The target was a bacterial cold shock domain-containing protein, a member of a family of small beta-barrel proteins known for binding single-stranded nucleic acids.

Target sequence: MSDRLNGIVKWFSNAKGYGFIQPDEGDDVFVHHADIEMDGYRTLTEGEAVTFELVDNGTKGPRAQAVRRA

The starting binder, an antibody Fv: VH: EVQLVESGPALVKPTQTLTLTCSFSGFSLDFDLVNVSWIRQPPGKALEWLALIIIGEGKSYITYSSSLKTRLTISKDTSKSQVVLTMTNMDPVDTATYYCARVEVDTEDTYFYLDLWGRGTLVTVSS VL: QPVLTQPPSASGTPGQRVTISCSGSSSIIRFLHISWYQQVPGTAPKLLIYGNNNRASGVPDRFSGSKSATSASLAISGLQSEDEADYYCAASDVTLKEVAVFGGGTKLTVL

Predicted structure:
């Protein structure tokens, strides 16, 4: 069973290759473009609904993996 | 030359709301892209980060110190070349010099640094 | 979330090399980029070093930065009287929960 969460893309920069997702509950979660699962160019748009897995391995703050458009 | 100047009241009573303005002067056409952070320093003590506003794809992303986030609001007024910080419910422990600083972001990484600081403005919170 | 620890004071005589350390409360410092700021008493901080070891524009090359897996260091060679100041390390990264963290500062005295 995977712990997938729902969220809304709060901000994403193609130039920087990262952004932030606002989950339904809790603080914003960092997303790197490499962790976006889609065909073609990996990018997100502000306001877009997504699902993701939350990872907190203690090296930096929590981040999203396996990010998919909802 | 680019300069940052903080302005606001020197004295605030407990429970009042503090409003600080960071004004940019000598700045070129790029103010719309300028990233800003606010930092404070109680007398004789260390620097404490308060807030960050960064710009990407024409939109701002704002973060606050987690311990102070319910009391802080940051906004940017491009037409006036200003960034405004508001802090509610001031207390004597909030007495500090408040700085604004320009934020530079490394284009190849997520880290940033504060390459230009304002002179600071002392805010005393006292009855 | 890291806590950056600096010695509260350091000292040296003119011409000496002085090193100020900055250690992390956890192993995360190995993945962070450290910046260093100089604050002459009564003035605003000034950027010296960013990205662990890059000097800011206008900073003399006698200032240098380095980082290991567990700590960062600011080195000042050819110490001069005007180097007497407070020095702060910082970790500033958008992936941190607290996106900017400062060390407690080191007061450098030139004897």
């Amino acid at each position: 069973m995977s712990d997938r969460l729902n969220g809304i893309v709060k901000w994403f920069s193609n130039a920087k290759g990262y952004g932030f997702i606002q989950p339904d509950e809790g603080d914003d979660v960092f997303v790197h473009h490499a962790d976006i699962e889609m065909d073609g160019y990996r990018t997100l748009t502000e306001g877009e609904a997504v699902t993701f897995e939350l990872v907190d391995n203690g090296t930096k703050g929590p981040r999203a993996q396996a990010v998919r458009r909802a | 030359e680019v300069q940052l100047v903080e302005s606001g009241p020197a004295l605030v009573k407990p429970t009042q709301t503090l409003t600080l303005t960071c004004s940019f002067s000598g700045f070129s056409l790029d103010f719309d892209l300028v990233n800003v952070s606010w930092i404070r320093q109680p007398p004789g003590k260390a620097l404490e980060w308060l807030a960050l506003i960064i710009i990407g794809e024409g939109k701002s992303y704002i973060t606050y110190s987690s311990s102070l986030k319910t009391r802080l609001t940051i906004s940017k007024d491009t037409s006036k070349s200003q960034v405004v910080l508001t802090m509610t419910n001031m207390d004597p422990v909030d007495t500090a010099t408040y700085y604004c600083a320009r934020v530079e972001v490394d284009t190849e990484d997520t880290y940033f640094y504060l390459d230009l600081w304002g002179r600071g403005t002392l805010v005393t919170v006292s009855s | 979330q890291p806590v950056l620890t600096q010695p509260p004071s350091a000292s040296g005589t003119p011409g000496q090399r002085v090193t100020i350390s900055c250690s992390g409360s956890s192993s995360i410092i190995r993945f962070l980029h450290i910046s260093w700021y100089q604050q002459v008493p009564g003035t605003a901080p000034k950027l010296l070093i960013y990205g662990n070891n890059n000097r800011a524009s206008g900073v003399p090359d006698r200032f240098s930065g380095s980082k290991s897996a567990t700590s960062a260091s600011l080195a000042i060679s050819g110490l001069q009287s005007e180097d007497e100041a407070d020095y702060y390390c910082a970790a500033s990264d958008v992936t941190l929960k607290e996106v900017a963290v400062f060390g407690g500062g080191t007061k450098l005295t030139v004897l």

The site combined a strand surface rich in aromatic residues (W11, Y18, F20, F30 and H32) with loops carrying charged ones, including K16, D27, D28, E46, D56 and K60. Binder residues are labelled VH or VL and numbered sequentially along each chain, while residues without a chain label belong to the target. All structures and binding effects described here were computed, and none is an experimental finding.

## Variant 1: VH 56 and VL 31

Swapping G to I at VH position 56 and F to R at VL position 31 made the design rank far worse. VH G56, in CDR-H2, had only grazed W11, and VL F31, in CDR-L1, had made no consistent contact. The variant could not be placed reliably on the target. Glycine permits tight turns that a branched isoleucine may not, so strain in CDR-H2 was one possible cause.

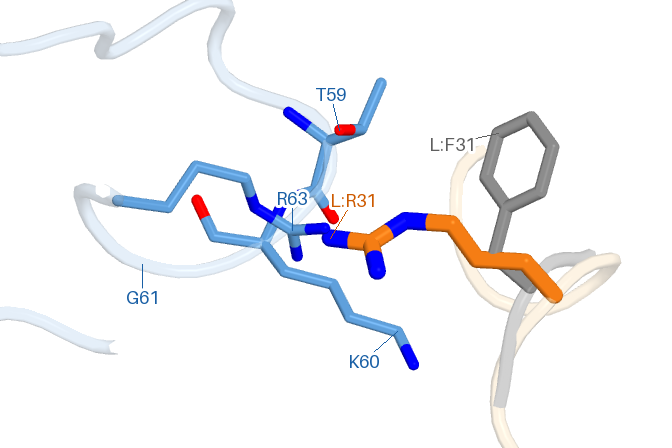
The F to R swap at VL 31, overlaid on the earlier pose near T59, K60, G61 and R63, with the old side chain gray, the new one orange and target residues blue. These views use one predicted model apiece and draw its polar contacts as dashes; the text goes by what most predictions agree on, which may be fewer bonds.

## Variant 2: VH 59 and VH 105

Predicted affinity fell sharply with K to G at VH position 59 and V to A at VH position 105. VH K59 had formed a salt bridge with E46 and a backbone hydrogen bond to W11, while VH V105, in CDR-H3, had brushed Y18. No dependable pose emerged. Glycine offered no side chain to E46 and may have loosened the backbone beside W11, although the smaller alanine could also have contributed.

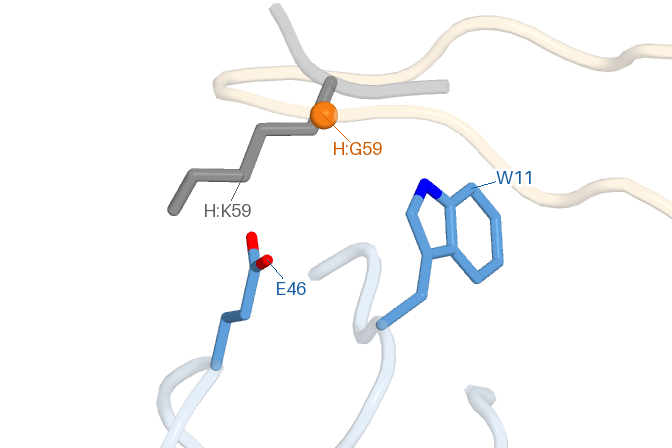
The K to G swap at VH 59, overlaid on the earlier pose with W11 and E46.

## Variant 3: VH 61 and VL 31

The pairing of Y to W at VH position 61 with F to G at VL position 31 was computed to be unfavorable. VH Y61 had rested against K10, W11, F20 and D28 and hydrogen-bonded to D28. Tryptophan kept that bond and the aromatic neighbors but lost the packing with K10 and D28, suggesting that the larger ring fitted less well. VL G31 lay lightly against T59 and K60, and VL T95 gained packing and a hydrogen bond with G61, without rescuing the variant.

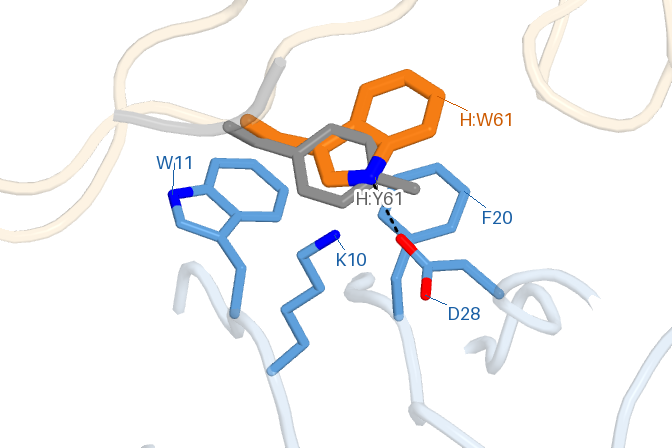
The Y to W swap at VH 61, shown with K10, W11, F20 and D28.

## Variant 4: VH 61 and VL 95

A variant with Y to I at VH position 61 and T to K at VL position 95 ranked much worse. Its binding mode was left unresolved. Isoleucine had neither the flat ring that tyrosine set against W11 and F20 nor a hydroxyl for D28. VL T95, in CDR-L3, had only skimmed F30, and a long, charged lysine may have been awkward there.

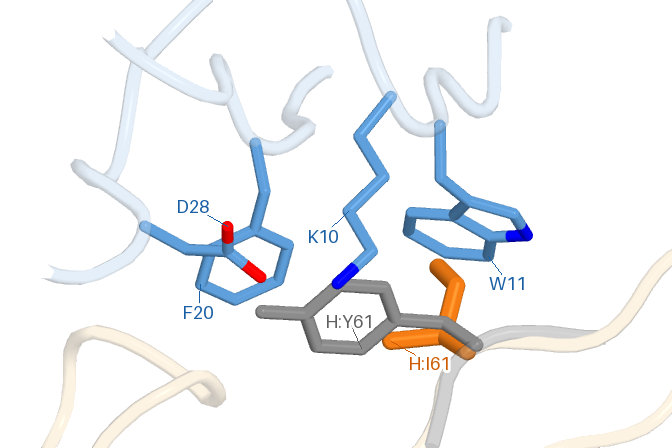
The Y to I swap at VH 61, overlaid on the earlier pose with K10, W11, F20 and D28.

## Variant 5: VH 54 and VH 60

Together, I to T at VH position 54 and S to K at VH position 60 were expected to reduce affinity greatly. VH I54 had leaned on W11, which VH S60 touched only slightly, and the variant had no convincing pose. A smaller, polar threonine would probably cover the indole ring less well, but the bulkier lysine might also have disturbed the loop.

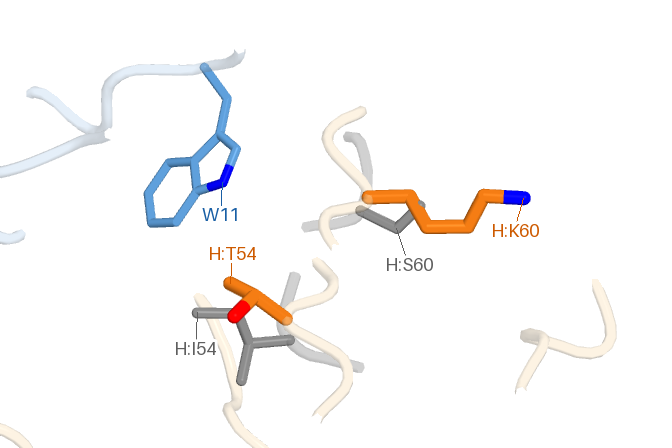
The I to T swap at VH 54 and the S to K swap at VH 60, shown with W11.

## Variant 6: VH 55 and VL 31

Predicted affinity rose with I to L at VH position 55 and F to R at VL position 31. VH I55 had made only glancing contact with K16, whereas VH L55 formed a backbone hydrogen bond to it. Leucine branches farther from the main chain, which may have let the loop settle closer. VL R31 replaced an unengaged phenylalanine, reaching D56 for a salt bridge and lying against P62.

Either swap could have supplied the gain, and both were carried forward in the best design so far. Since the same arginine appeared in variant 1, that earlier loss more likely came from isoleucine at VH 56.

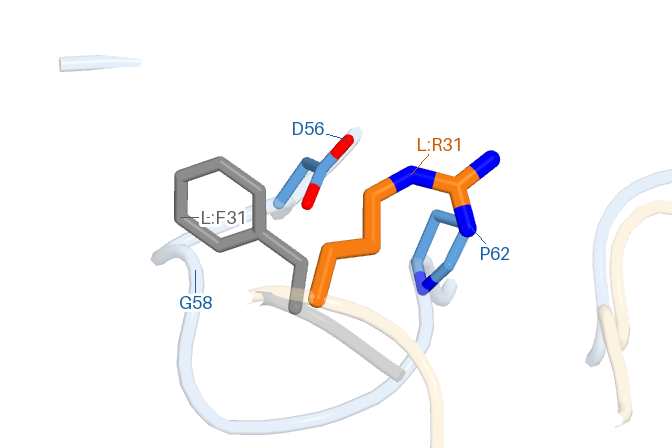
The F to R swap at VL 31, with the old binder overlaid on the new pose beside D56, G58 and P62.

## Variant 7: VH 35 and VL 96

Introducing N to R at VH position 35 and L to R at VL position 96 was expected to hurt badly. VH N35, in CDR-H1, had hydrogen-bonded to K16, and VL L96 had sat against F20. No trustworthy complex was obtained. One arginine would have put positive charge beside a lysine, and the other would have replaced a nonpolar contact with a charged group.

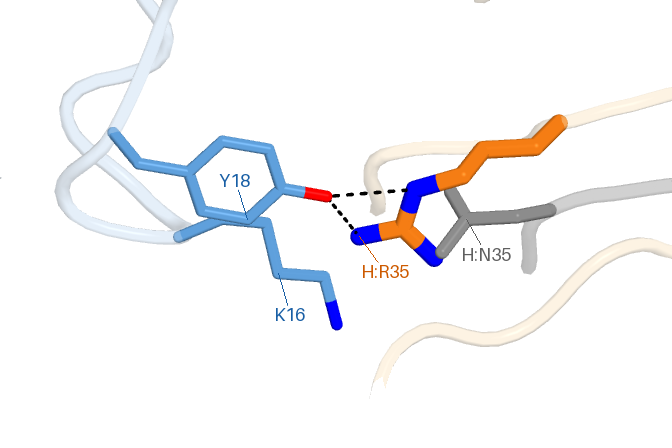
The N to R swap at VH 35, shown with K16 and Y18.

## Variant 8: VH 61 and VL 94

With Y to E at VH position 61 and V to A at VL position 94, the design ranked far worse. Glutamate still touched K10, W11 and F20 and gained a salt bridge with K10, but it placed negative charge beside D28, where tyrosine had made a hydrogen bond. VL V94 had contacted G61 and P62, while alanine only brushed F20 and F30.

The wider interface shifted too. CDR-H3 gained hydrogen bonds to H32 and K60, but CDR-H2 lost those to W11 and N14, along with packing against K16. Repulsion from D28 and loss of the ring plausibly outweighed the new salt bridge.

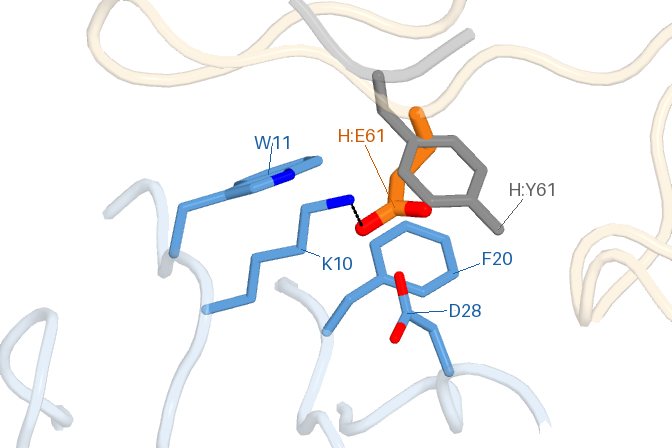
The Y to E swap at VH 61, with the old binder overlaid on the new pose beside K10, W11, F20 and D28.

## Variant 9: VH 34 and VL 33

The swaps V to D at VH position 34 and H to Q at VL position 33 left predicted affinity about the same. Aspartate turned a faint contact with K16 into a salt bridge. Glutamine exchanged histidine's packing against K60 for a hydrogen bond to the T59 backbone, and VH D109 gained a salt bridge with K60. These polar contacts may only have repaid the cost of shedding water, and neither swap was kept.

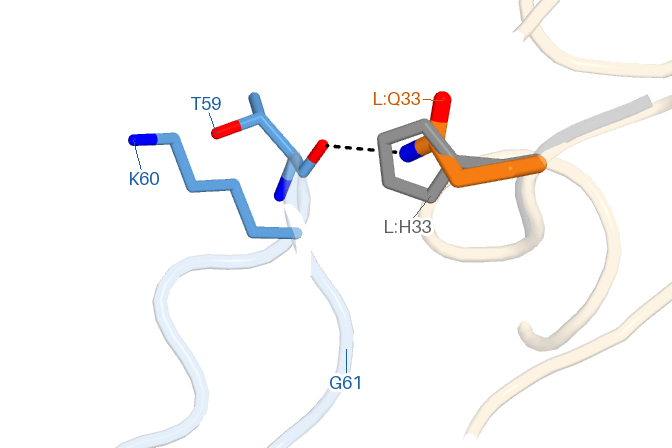
The H to Q swap at VL 33, shown with T59, K60 and G61.

## Variant 10: VH 54 and VL 96

Combining I to R at VH position 54 with L to T at VL position 96 was computed to be strongly unfavorable. In the best design so far, VH I54 nestled among W11, K16 and F20, and VL L96 also met F20. The variant found no credible placement. Arginine probably brought too much length and charge near K16, while threonine offered F20 less nonpolar surface.

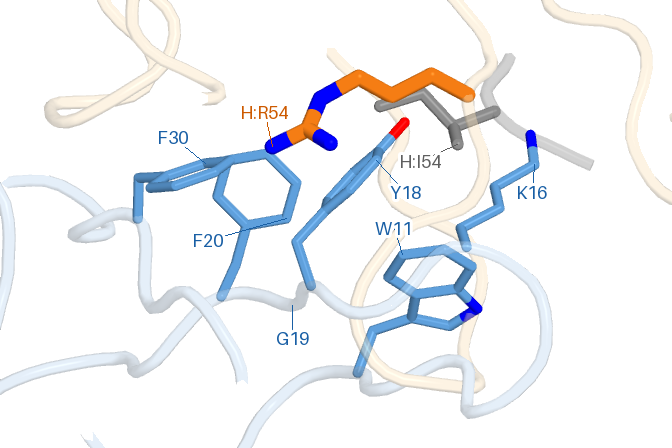
The I to R swap at VH 54, overlaid on the earlier pose with W11, K16, Y18, G19, F20 and F30.

## Variant 11: VH 57 and VH 105

The ranking hardly moved after E to A at VH position 57 and V to I at VH position 105. Alanine gave up glutamate's hydrogen bonds to S13 and the N14 backbone. Isoleucine kept valine's contact with Y18 and extended to F30, while VH I54 also reached Y18. Either the extra packing offset the lost bonds or neither mattered much. The best design so far was unchanged.

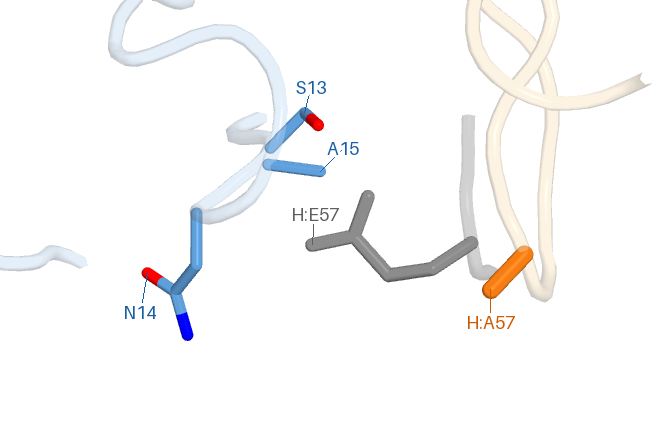
The E to A swap at VH 57, shown with S13, N14 and A15.

## Variant 12: VH 54 and VH 57

Predicted affinity dropped steeply on swapping I to W at VH position 54 and E to Y at VH position 57. No well-defined pose remained. Tryptophan may have overfilled the space among W11, K16 and F20. Losing glutamate's bonds to S13 and N14 had been tolerated in variant 11, so added bulk at one or both positions seemed the likelier cause.

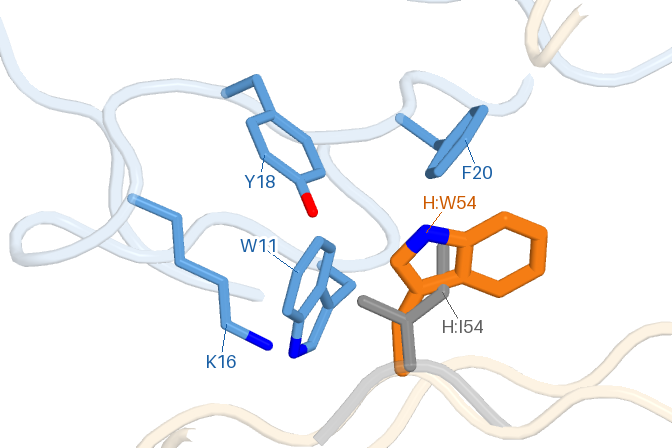
The I to W swap at VH 54, shown with W11, K16, Y18 and F20.

## Variant 13: VH 33 and VH 54

The variant carrying L to E at VH position 33 and I to P at VH position 54 ranked far below the best design so far. VH L33 had lain against K16 and made a backbone hydrogen bond to it. Glutamate might have paired with that lysine, but the complex could not be modelled with confidence. Proline may have distorted CDR-H2 while removing isoleucine's contacts with W11, K16 and F20.

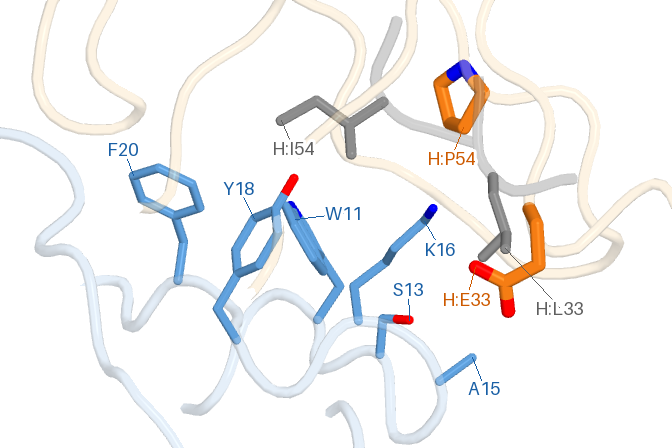
The L to E swap at VH 33 and the I to P swap at VH 54, shown with W11, S13, A15, K16, Y18 and F20.

## Variant 14: VH 59 and VH 110

Swapping K to S at VH position 59 and T to V at VH position 110 was expected to enhance affinity. Serine preserved the backbone hydrogen bond to W11 and replaced lysine's salt bridge and packing at E46 with a hydrogen bond. The positive charge was therefore dispensable, although glycine in variant 2 hinted that some side chain was useful.

Valine kept threonine's contacts with F30 and G61, presenting a methyl in place of a hydroxyl, which probably suited the aromatic ring. Elsewhere, VH D32 gained a backbone hydrogen bond to K16, VH L33 reached A15 and VH I54 reached Y18. The credit could not be divided, and both swaps entered the best design so far.

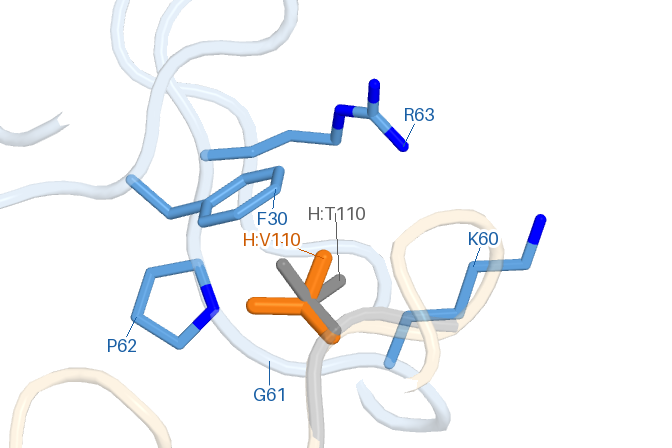
The T to V swap at VH 110, shown with F30, K60, G61, P62 and R63.

## Variant 15: VH 105 and VH 114

The combination of V to I at VH position 105 and L to F at VH position 114 was computed to be roughly neutral. Isoleucine again added F30 to the Y18 contact, neither residue at VH 114 engaged the target consistently, and VH D32 lost its bond to K16. As in variant 11, the extra reach brought no net gain, and the swaps were not kept.

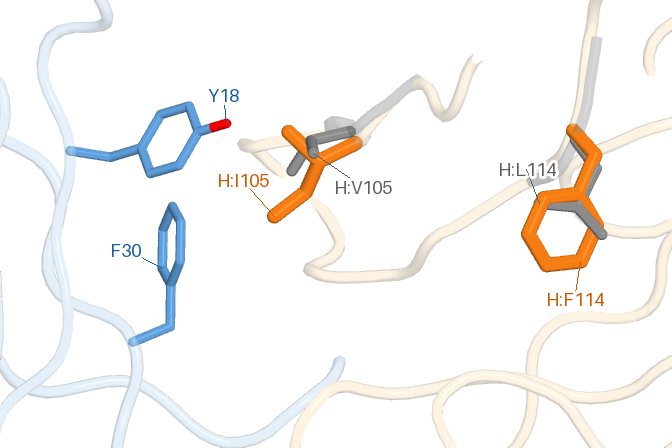
The V to I swap at VH 105 and the L to F swap at VH 114, shown with Y18 and F30.

## The final design

Variant 14 was the best overall, carrying VH L55, VH S59, VH V110 and VL R31. It ranked far better than the start, with moderate confidence in its predicted interface.

Final sequence: VH: EVQLVESGPALVKPTQTLTLTCSFSGFSLDFDLVNVSWIRQPPGKALEWLALIILGEGSSYITYSSSLKTRLTISKDTSKSQVVLTMTNMDPVDTATYYCARVEVDTEDVYFYLDLWGRGTLVTVSS VL: QPVLTQPPSASGTPGQRVTISCSGSSSIIRRLHISWYQQVPGTAPKLLIYGNNNRASGVPDRFSGSKSATSASLAISGLQSEDEADYYCAASDVTLKEVAVFGGGTKLTVL

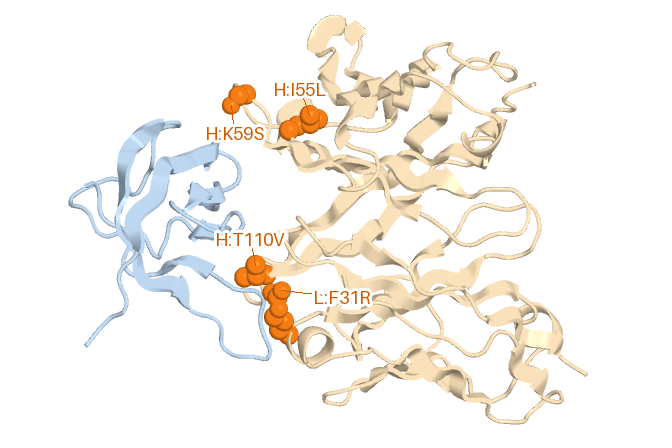
The whole final complex, with the target pale blue, the binder pale orange and the side chains that differ from the start as orange spheres.

Since every variant paired swaps, the preferences of single positions remained inferences. The predictions favored covering the aromatic surface with VH I54 against W11, Y18 and F20, and with VH Y61, whose ring met W11 and F20 while its hydroxyl could bond to D28. Every variant that replaced either ranked worse. Modest nonpolar side chains suited VH 105, VH 110 and VL 94, and variants replacing VL L96 fared poorly.

Around that core, the predictions favored hydrogen bonds to K16 from VH N35 and through backbone contacts at VH 32, 33 and 55, plus a small polar serine at VH 59 for E46. CDR-H3 residues 107 to 109 held the stretch from K60 to R63. Arginine suited VL 31, though in the final model it lay against G58 without the D56 salt bridge.

The predictions argued against negative charge beside D28, arginine near K16, extra bulk at VH 54 or 56, and glycine at VH 59 or proline at VH 54. Added salt bridges did not reliably help, and the favored designs kept the fit to the aromatic surface while adjusting the contacts around it.